# Mutations in a nanobody against a Gossypium AMP-activated protein kinase glycogen-binding domain-containing protein

The target was an AMP-activated protein kinase glycogen-binding domain-containing protein from Gossypium.

Target sequence: MMQIRNHPLVQKSTHYKDFHQEQKRAVMITWCFGGKRVAITGSWENWKTIEPLHSLGKDFIIIKMLPFGVYHYQFIVDELRRYAPNLPCEFDESGNAYNILDLHVFLNFVFHLDCRFIKQR

Starting nanobody, numbered sequentially rather than by an antibody scheme: QVQLVESGGGLVQAGGSLRLSCAASGRTFSLDGMGWFRQAQGKEREFVATIDLGGGNTYYTNSVKGRFTISRDDATNTVYLQMNSLKPEDTAIYYCAAAKRFIPTKKRFTITLAYWGQGTQVTVSS

A model of the two together, with the target as the first chain:
């Protein structure tokens, strides 16, 4: 793949820091609170995409490849928006609830967000 | 590590008041926040009121503002929820929750909930 010489922004906007910030991390996200169909949506694609999780026994799992950054996300469980209370959450006064993922860690390893190990109703 | 025990629930007529208490015991030095969530029949558990134990900031869901007040007693590691002007829609199981991390902002807060109580039933009759 060859970059075109007359693409002016490649030379002006390319900093080695900007290039290194595009490294992606594997994040394993698990939903363990039941349901028939579970999906996820988040700020990583500006809330435009709803992605189904894969059923594995009683759990639902997805692996996301994400650059470092701070992301908000929600689950969609049987057509209803949900959050996982045992994972980091952000709440506002209108009662909106989102899970939050702070992915600016210094390491290249798989992150596992698993709700299985905390007390739930 | 940390145990939370709620008390103060019960049956009350609309317009009445109740005060919920949540006593924290165990390794409470690691807690950054405490608060109350509620779950009505057939609904998801929702935020009611929280308190930032470090900075003292409090947050309320809009439906309870002006009617509910969260407070704490540092001497007894106890958090209270004073519930006034109760309505039938306030009927729910009320859970005390405690967090290892609480990050306040102006209109929002970020929290990692680590401990939950067993819940106390509040029933508001019309």

All structures and outcomes below were predicted computationally and assessed at the interface; none was measured.

## Round 1: R108Y and F109P

After R108Y and F109P, the binder was predicted to bind far more loosely than the starting design. Both positions lay in its CDR3 loop. Arg108 had rested against target Glu90 and Asp92, while Phe109 had packed against target Phe91 and formed a backbone hydrogen bond with it. The variant could not be placed reliably on the target. Tyrosine removed a positive charge beside two acids, and proline lacks both an aromatic ring and a backbone NH, so either mutation could have been responsible. Neither was kept.

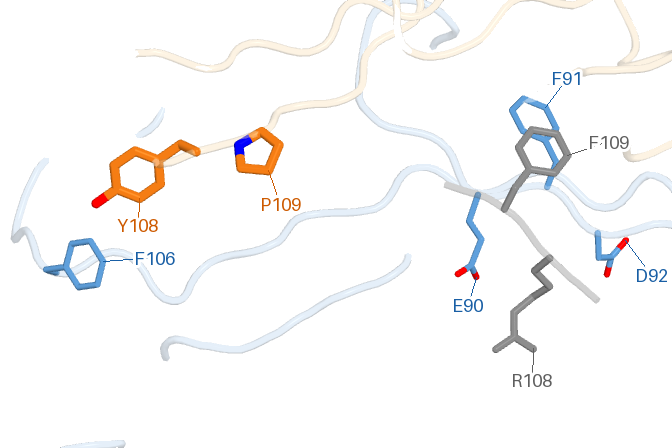
R108Y and F109P overlaid on the earlier pose near target Glu90, Phe91 and Asp92, with old side chains in gray, new ones in orange and target residues in blue. Here and below, any dashes link polar atoms that lie close in one sampled model; the text goes by what most predictions agree on, which may be fewer bonds.

## Round 2: K107R and F109V

The predicted outcome of K107R and F109V was a large loss of binding. Binder Lys107 had only grazed target Phe91, Asp92 and Glu93, and arginine preserved its charge. Valine, however, offered much less surface to target Phe91 than Phe109 had, making it the likelier cause. No dependable complex emerged, and the starting design was retained.

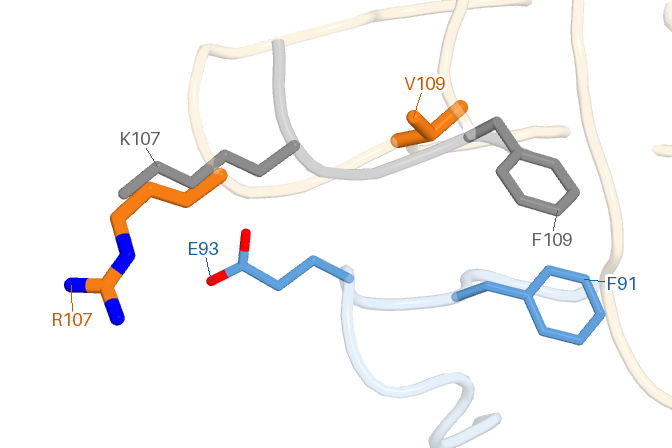
K107R and F109V with target Phe91 and Glu93.

## Round 3: I111M and T112M

When I111M and T112M were introduced, predicted binding improved. Binder Met111 kept the backbone hydrogen bond to target Cys89, although it lost the packing that isoleucine had made with Phe91. Binder Thr112 had merely brushed target Asn86 and Pro88, whereas Met112 packed against Pro88. A longer, nonpolar side chain plausibly suited the proline ring, but the two contributions could not be separated. This variant became the best design so far.

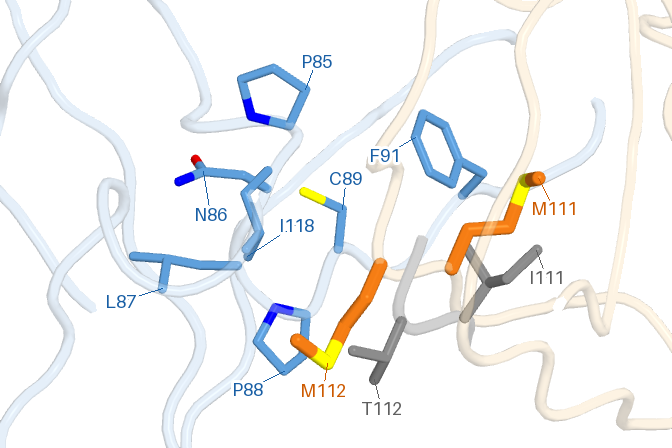
I111M and T112M with target Asn86, Leu87, Pro88, Cys89 and Phe91.

## Round 4: T110V and Y115A

In the T110V and Y115A variant, modelled recognition of the target was better. Binder Thr110 had lain against target Cys89, while Val110 reached Pro88, Glu90 and Ile100. Exchanging a hydroxyl for a methyl group probably suited this partly nonpolar patch. Binder Tyr115 had made only glancing contact with target Gln120, and Ala115 had no consistent partner. Nearby, binder Met111 now packed against target Phe91, and Met112 against Leu87. Both mutations were carried forward.

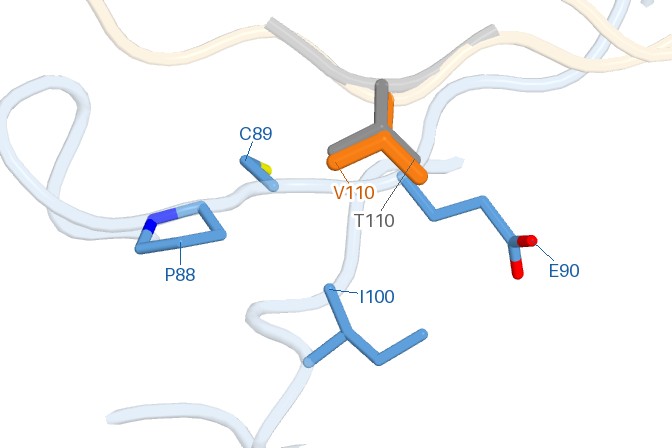
T110V with target Pro88, Cys89, Glu90 and Ile100.

## Round 5: K100T and F109V

With K100T and F109V included, the binder was expected to fall far short of the best design so far. Binder Lys100 had made no lasting target contact, whereas Phe109 had engaged target Phe91 through both ring and backbone. As in round 2, no reliable binding position was found. The shared F109V was the natural suspect, though Lys100 might have helped shape the loop. The pair was discarded.

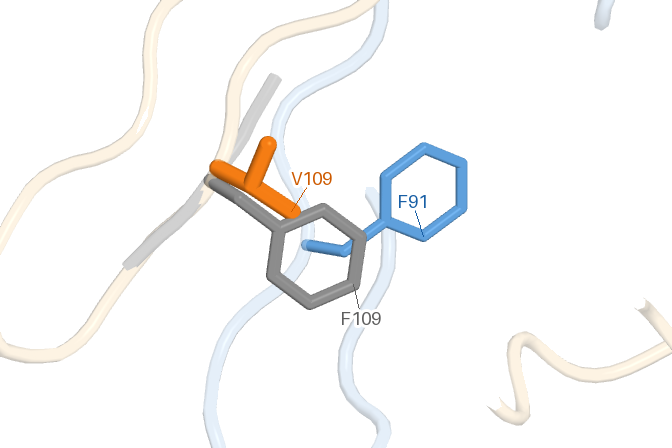
F109V with target Phe91.

## Round 6: V110T and M111L

The V110T and M111L mutant looked like a large step backward in predicted binding. Binder Thr110 touched target Pro88 and Cys89 but gave up valine's contacts with Glu90 and Ile100. Leu111 retained the hydrogen bond to target Cys89 and the packing against Phe91. The contacts thus pointed to position 110, although branched leucine may also have fitted less well than flexible methionine. Val110 and Met111 stayed.

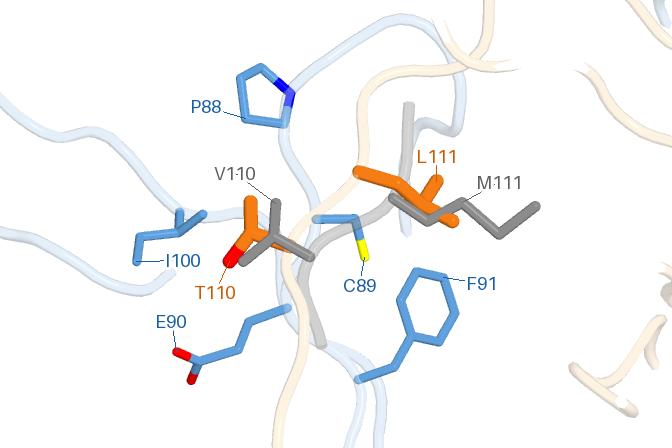
V110T and M111L with target Pro88, Cys89, Glu90, Phe91 and Ile100.

## Round 7: K107Y and M111V

After K107Y and M111V, predicted binding was far looser. Binder Lys107 had by now been resting against target Glu93, and Met111 had engaged Cys89 and Phe91. Tyrosine removed a positive charge near an acid, and valine shortened the side chain facing Phe91. Either could have mattered, but the complex was too uncertain to tell, and neither was adopted.

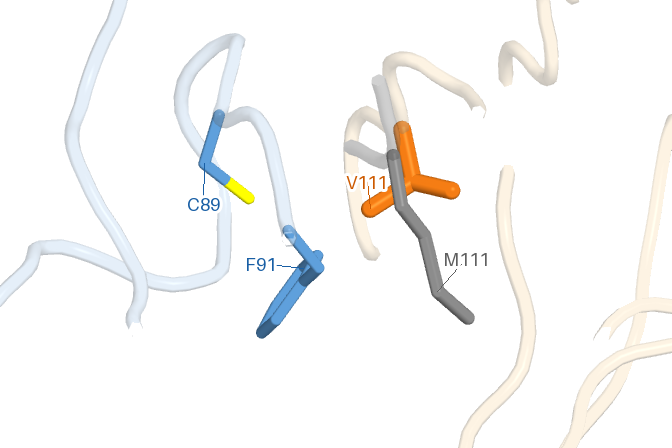
M111V with target Cys89 and Phe91.

## Round 8: V110T and M111I

The computed outcome of V110T and M111I, which restored two starting residues, was a large loss of binding. Binder Thr110 contacted only target Cys89 in place of Pro88, Glu90 and Ile100. Ile111 preserved the contacts with target Cys89 and Phe91, but binder Met112 lost its packing against Leu87. These neighboring side chains therefore seemed to fit as a group, and the reversions were dropped.

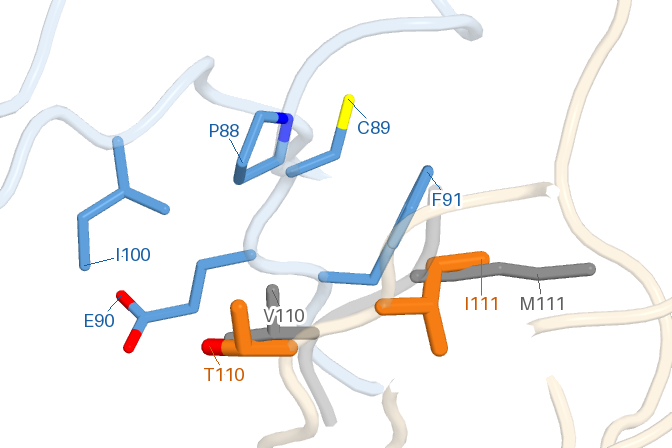
V110T and M111I with target Pro88, Cys89, Glu90, Phe91 and Ile100.

## Round 9: F109G and L113A

When F109G and L113A were introduced, predicted binding weakened sharply. Binder Phe109 and Leu113 had each combined packing with a backbone hydrogen bond, to target Phe91 and Pro85 respectively. The mutations stripped nonpolar surface from both ends of this CDR3 segment, and glycine probably made it more flexible. The variant had no well-defined place on the target and was set aside.

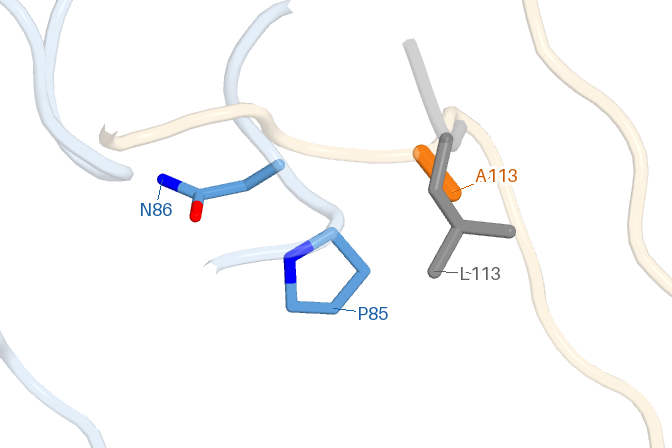
L113A overlaid on the earlier pose near target Pro85 and Asn86.

## Round 10: R101L and K107R

In the R101L and K107R variant, predicted recognition of the target was better. Arg101, in the binder's CDR3, had only skimmed target Pro88, whereas Leu101 packed against it, a sensible pairing of nonpolar groups. Binder Arg107 lost lysine's packing against target Glu93 and stayed loosely near Phe91, Asp92 and Glu93. Binder framework residue Arg45 also gained contact with target Gln120. Leucine offered the more direct explanation, though it was not tested alone. Both mutations entered the best design so far.

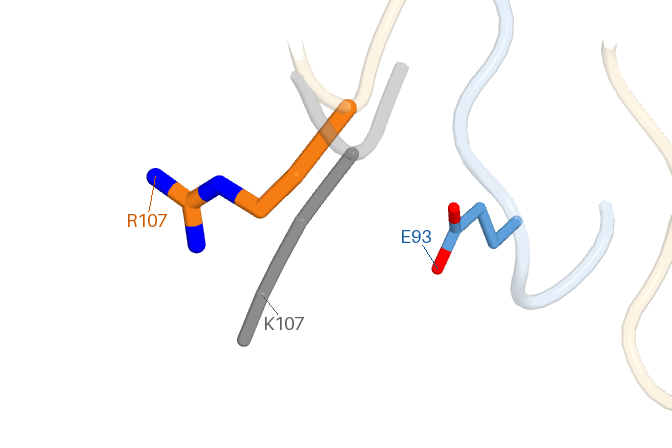
K107R with target Glu93.

## Round 11: R107F and F109Y

With R107F and F109Y included, the binder was predicted to underperform the best design so far by a wide margin. Binder Arg107 had touched the target only lightly, but phenylalanine removed its charge near target Asp92 and Glu93. Tyr109 kept an aromatic ring while adding a hydroxyl that may have been hard to accommodate beside target Phe91. No trustworthy complex was available to distinguish these possibilities, and both mutations were rejected.

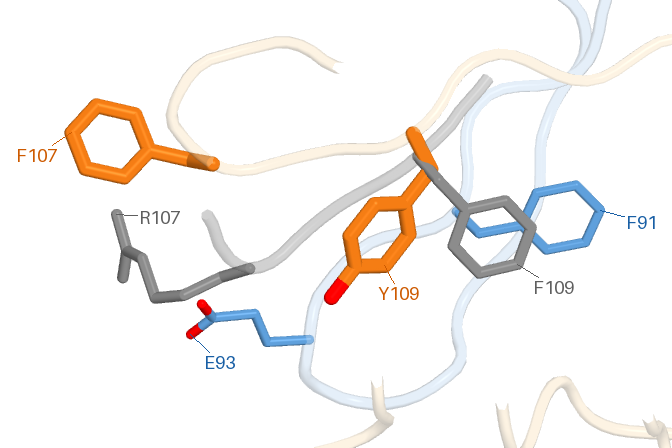
R107F and F109Y with target Phe91 and Glu93.

## Round 12: V110L and M111W

The V110L and M111W mutant looked like a major setback in modelled binding. Binder Leu110 kept target Glu90 and Ile100 but lost Pro88, while Trp111 maintained the contacts with Cys89 and Phe91. Binder Leu101 also separated from target Pro88, and Arg45 from Gln120. The extra bulk may have shifted the loop away from the proline. The smaller residues were retained.

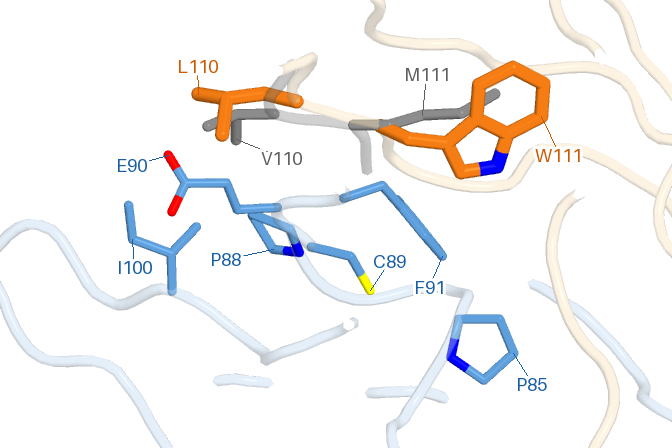
V110L and M111W with target Pro88, Cys89, Glu90, Phe91 and Ile100.

## Round 13: L101A and A115M

After L101A and A115M, the binder was predicted to bind more loosely. Binder Ala101 lost leucine's contact with target Pro88, presumably because it was too short. Binder Ala115 had grazed target Ile118, and methionine found no stable partner there. Packing between binder Arg45 and target Gln120 also disappeared. Neither mutation was carried forward.

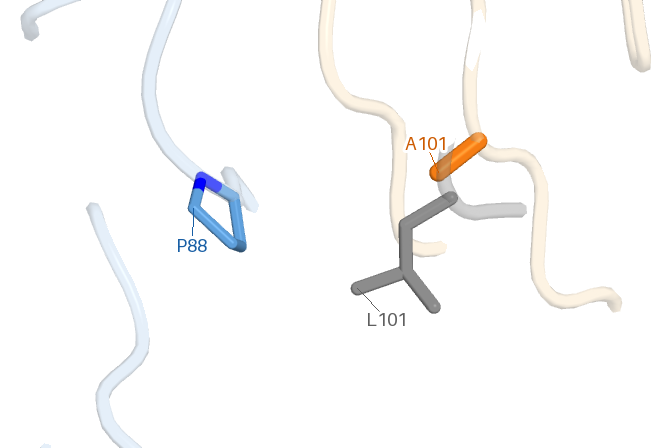
L101A with target Pro88.

## Round 14: L101R and M112I

The expected outcome of L101R and M112I was a large loss of binding. Binder Arg101 failed to hold leucine's contact with target Pro88. Binder Met112 had spanned target Asn86, Leu87 and Pro88, but the shorter, branched isoleucine reached only Pro88. Binder Arg45 again lost its packing against target Gln120. Poorer coverage of this target loop was a plausible cause, and Leu101 and Met112 remained.

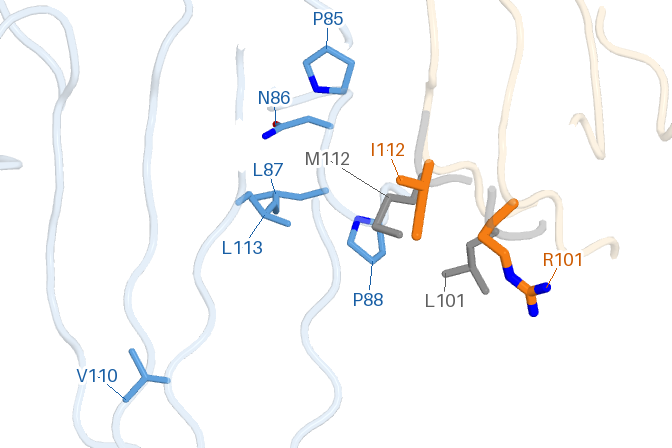
L101R and M112I with target Pro85, Asn86, Leu87 and Pro88.

## Round 15: V110T and A115L

When V110T and A115L were introduced, computed binding weakened. Binder Thr110 contacted target Pro88 and Cys89 and once more missed Glu90 and Ile100. Leu115 merely brushed target Gln120, much as alanine had brushed Ile118. In the binder framework, Glu44 lost its packing against target Arg82, and Arg45 against Gln120. The result supported valine at 110 without isolating it, and the pair was not kept.

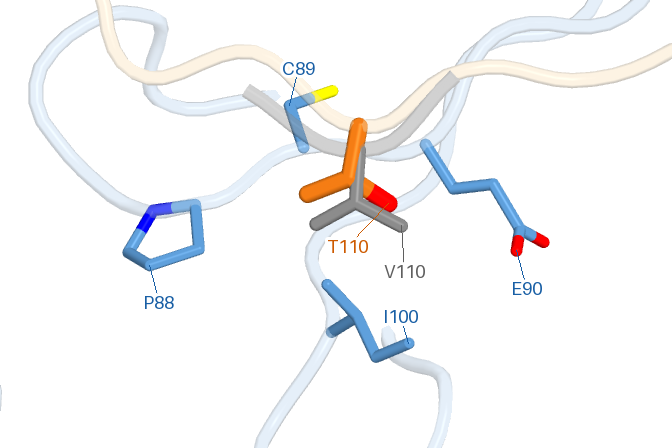
V110T with target Pro88, Cys89, Glu90 and Ile100.

## Round 16: R107F and M111D

In the R107F and M111D variant, predicted recognition of the target was far poorer. Binder Met111 had bonded to the backbone of target Cys89 and lain against Phe91, so aspartate put a charge at a nonpolar contact, which was probably costly. R107F again removed a peripheral positive charge near target Asp92 and Glu93. The binder's position could not be resolved, and the variant was discarded.

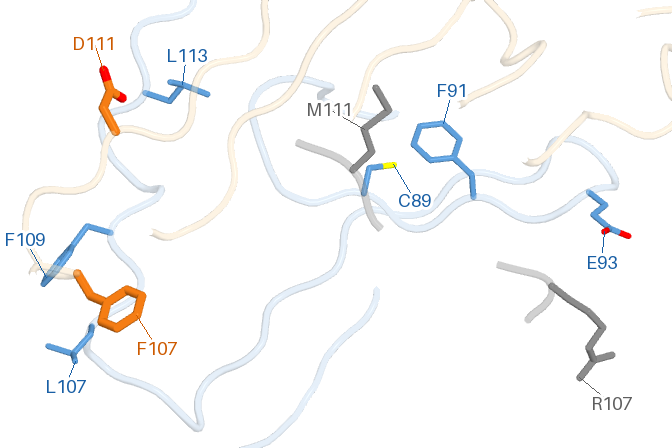
R107F and M111D overlaid on the earlier pose near target Cys89, Phe91 and Glu93.

## Round 17: R108A and F109L

With R108A and F109L included, the binder was expected to trail the best design so far by a long way. Binder Ala108 still touched target Glu90 and Asp92 but lacked arginine's salt bridge to Glu90. Leu109 kept the backbone hydrogen bond to target Phe91 but no longer packed against it. Binder Arg45, Lys65 and Val110 also lost packing against target Gln120, Glu93 and Pro88, respectively. Backbone pairing apparently could not compensate for the lost side-chain interactions, and neither mutation was kept.

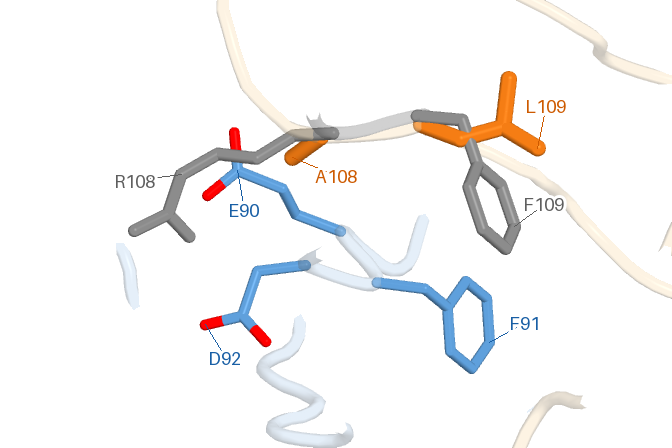
R108A and F109L with target Glu90, Phe91 and Asp92.

## The resulting design

The best design overall came from round 10 and carried R101L, K107R, T110V, I111M, T112M and Y115A. It was predicted to bind far better than the starting nanobody, with a confidently modelled interface.

Final sequence: QVQLVESGGGLVQAGGSLRLSCAASGRTFSLDGMGWFRQAQGKEREFVATIDLGGGNTYYTNSVKGRFTISRDDATNTVYLQMNSLKPEDTAIYYCAAAKLFIPTKRRFVMMLAAWGQGTQVTVSS

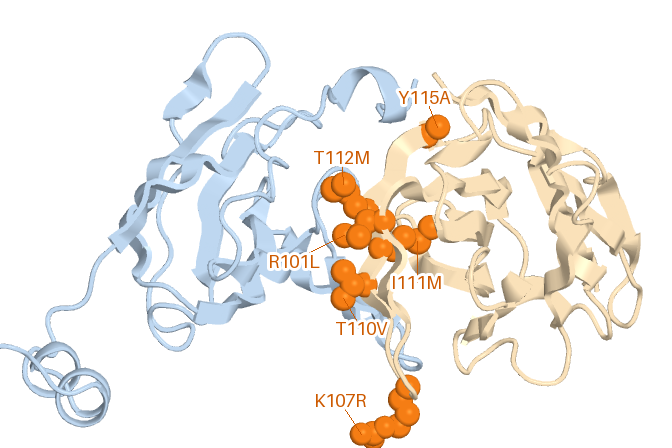
The final complex, with the target in pale blue, the binder in pale orange and the side chains that differ from the start as orange spheres.

## What the target wants from a binder

The predictions favored a CDR3 running along target residues 85 to 93, with backbone hydrogen bonds from binder positions 109, 111 and 113 to target Phe91, Cys89 and Pro85. Target Phe91 was the central nonpolar contact, met by binder Phe109 and Met111 and by framework Phe37 and Phe47. Around target Pro88, the favored side chains were also nonpolar: leucine at binder position 101, compact valine at 110 reaching target Ile100, and long, flexible methionine at 112. Binder Leu113 and Trp116 covered target Pro85, and alanine sufficed at 115.

At the edges, the favored design paired opposite charges: binder Arg108 with target Glu90, Lys65 with Glu93, and Glu44 with Arg82. Lysine or arginine was accommodated at binder position 107.

The predictions argued against replacing binder Phe109 or Met111, placing threonine or leucine at 110, shortening 101, 112 or 113, and removing the positive charge at 107 or 108. Because every mutation was tested in a pair, these preferences remain inferences about individual positions.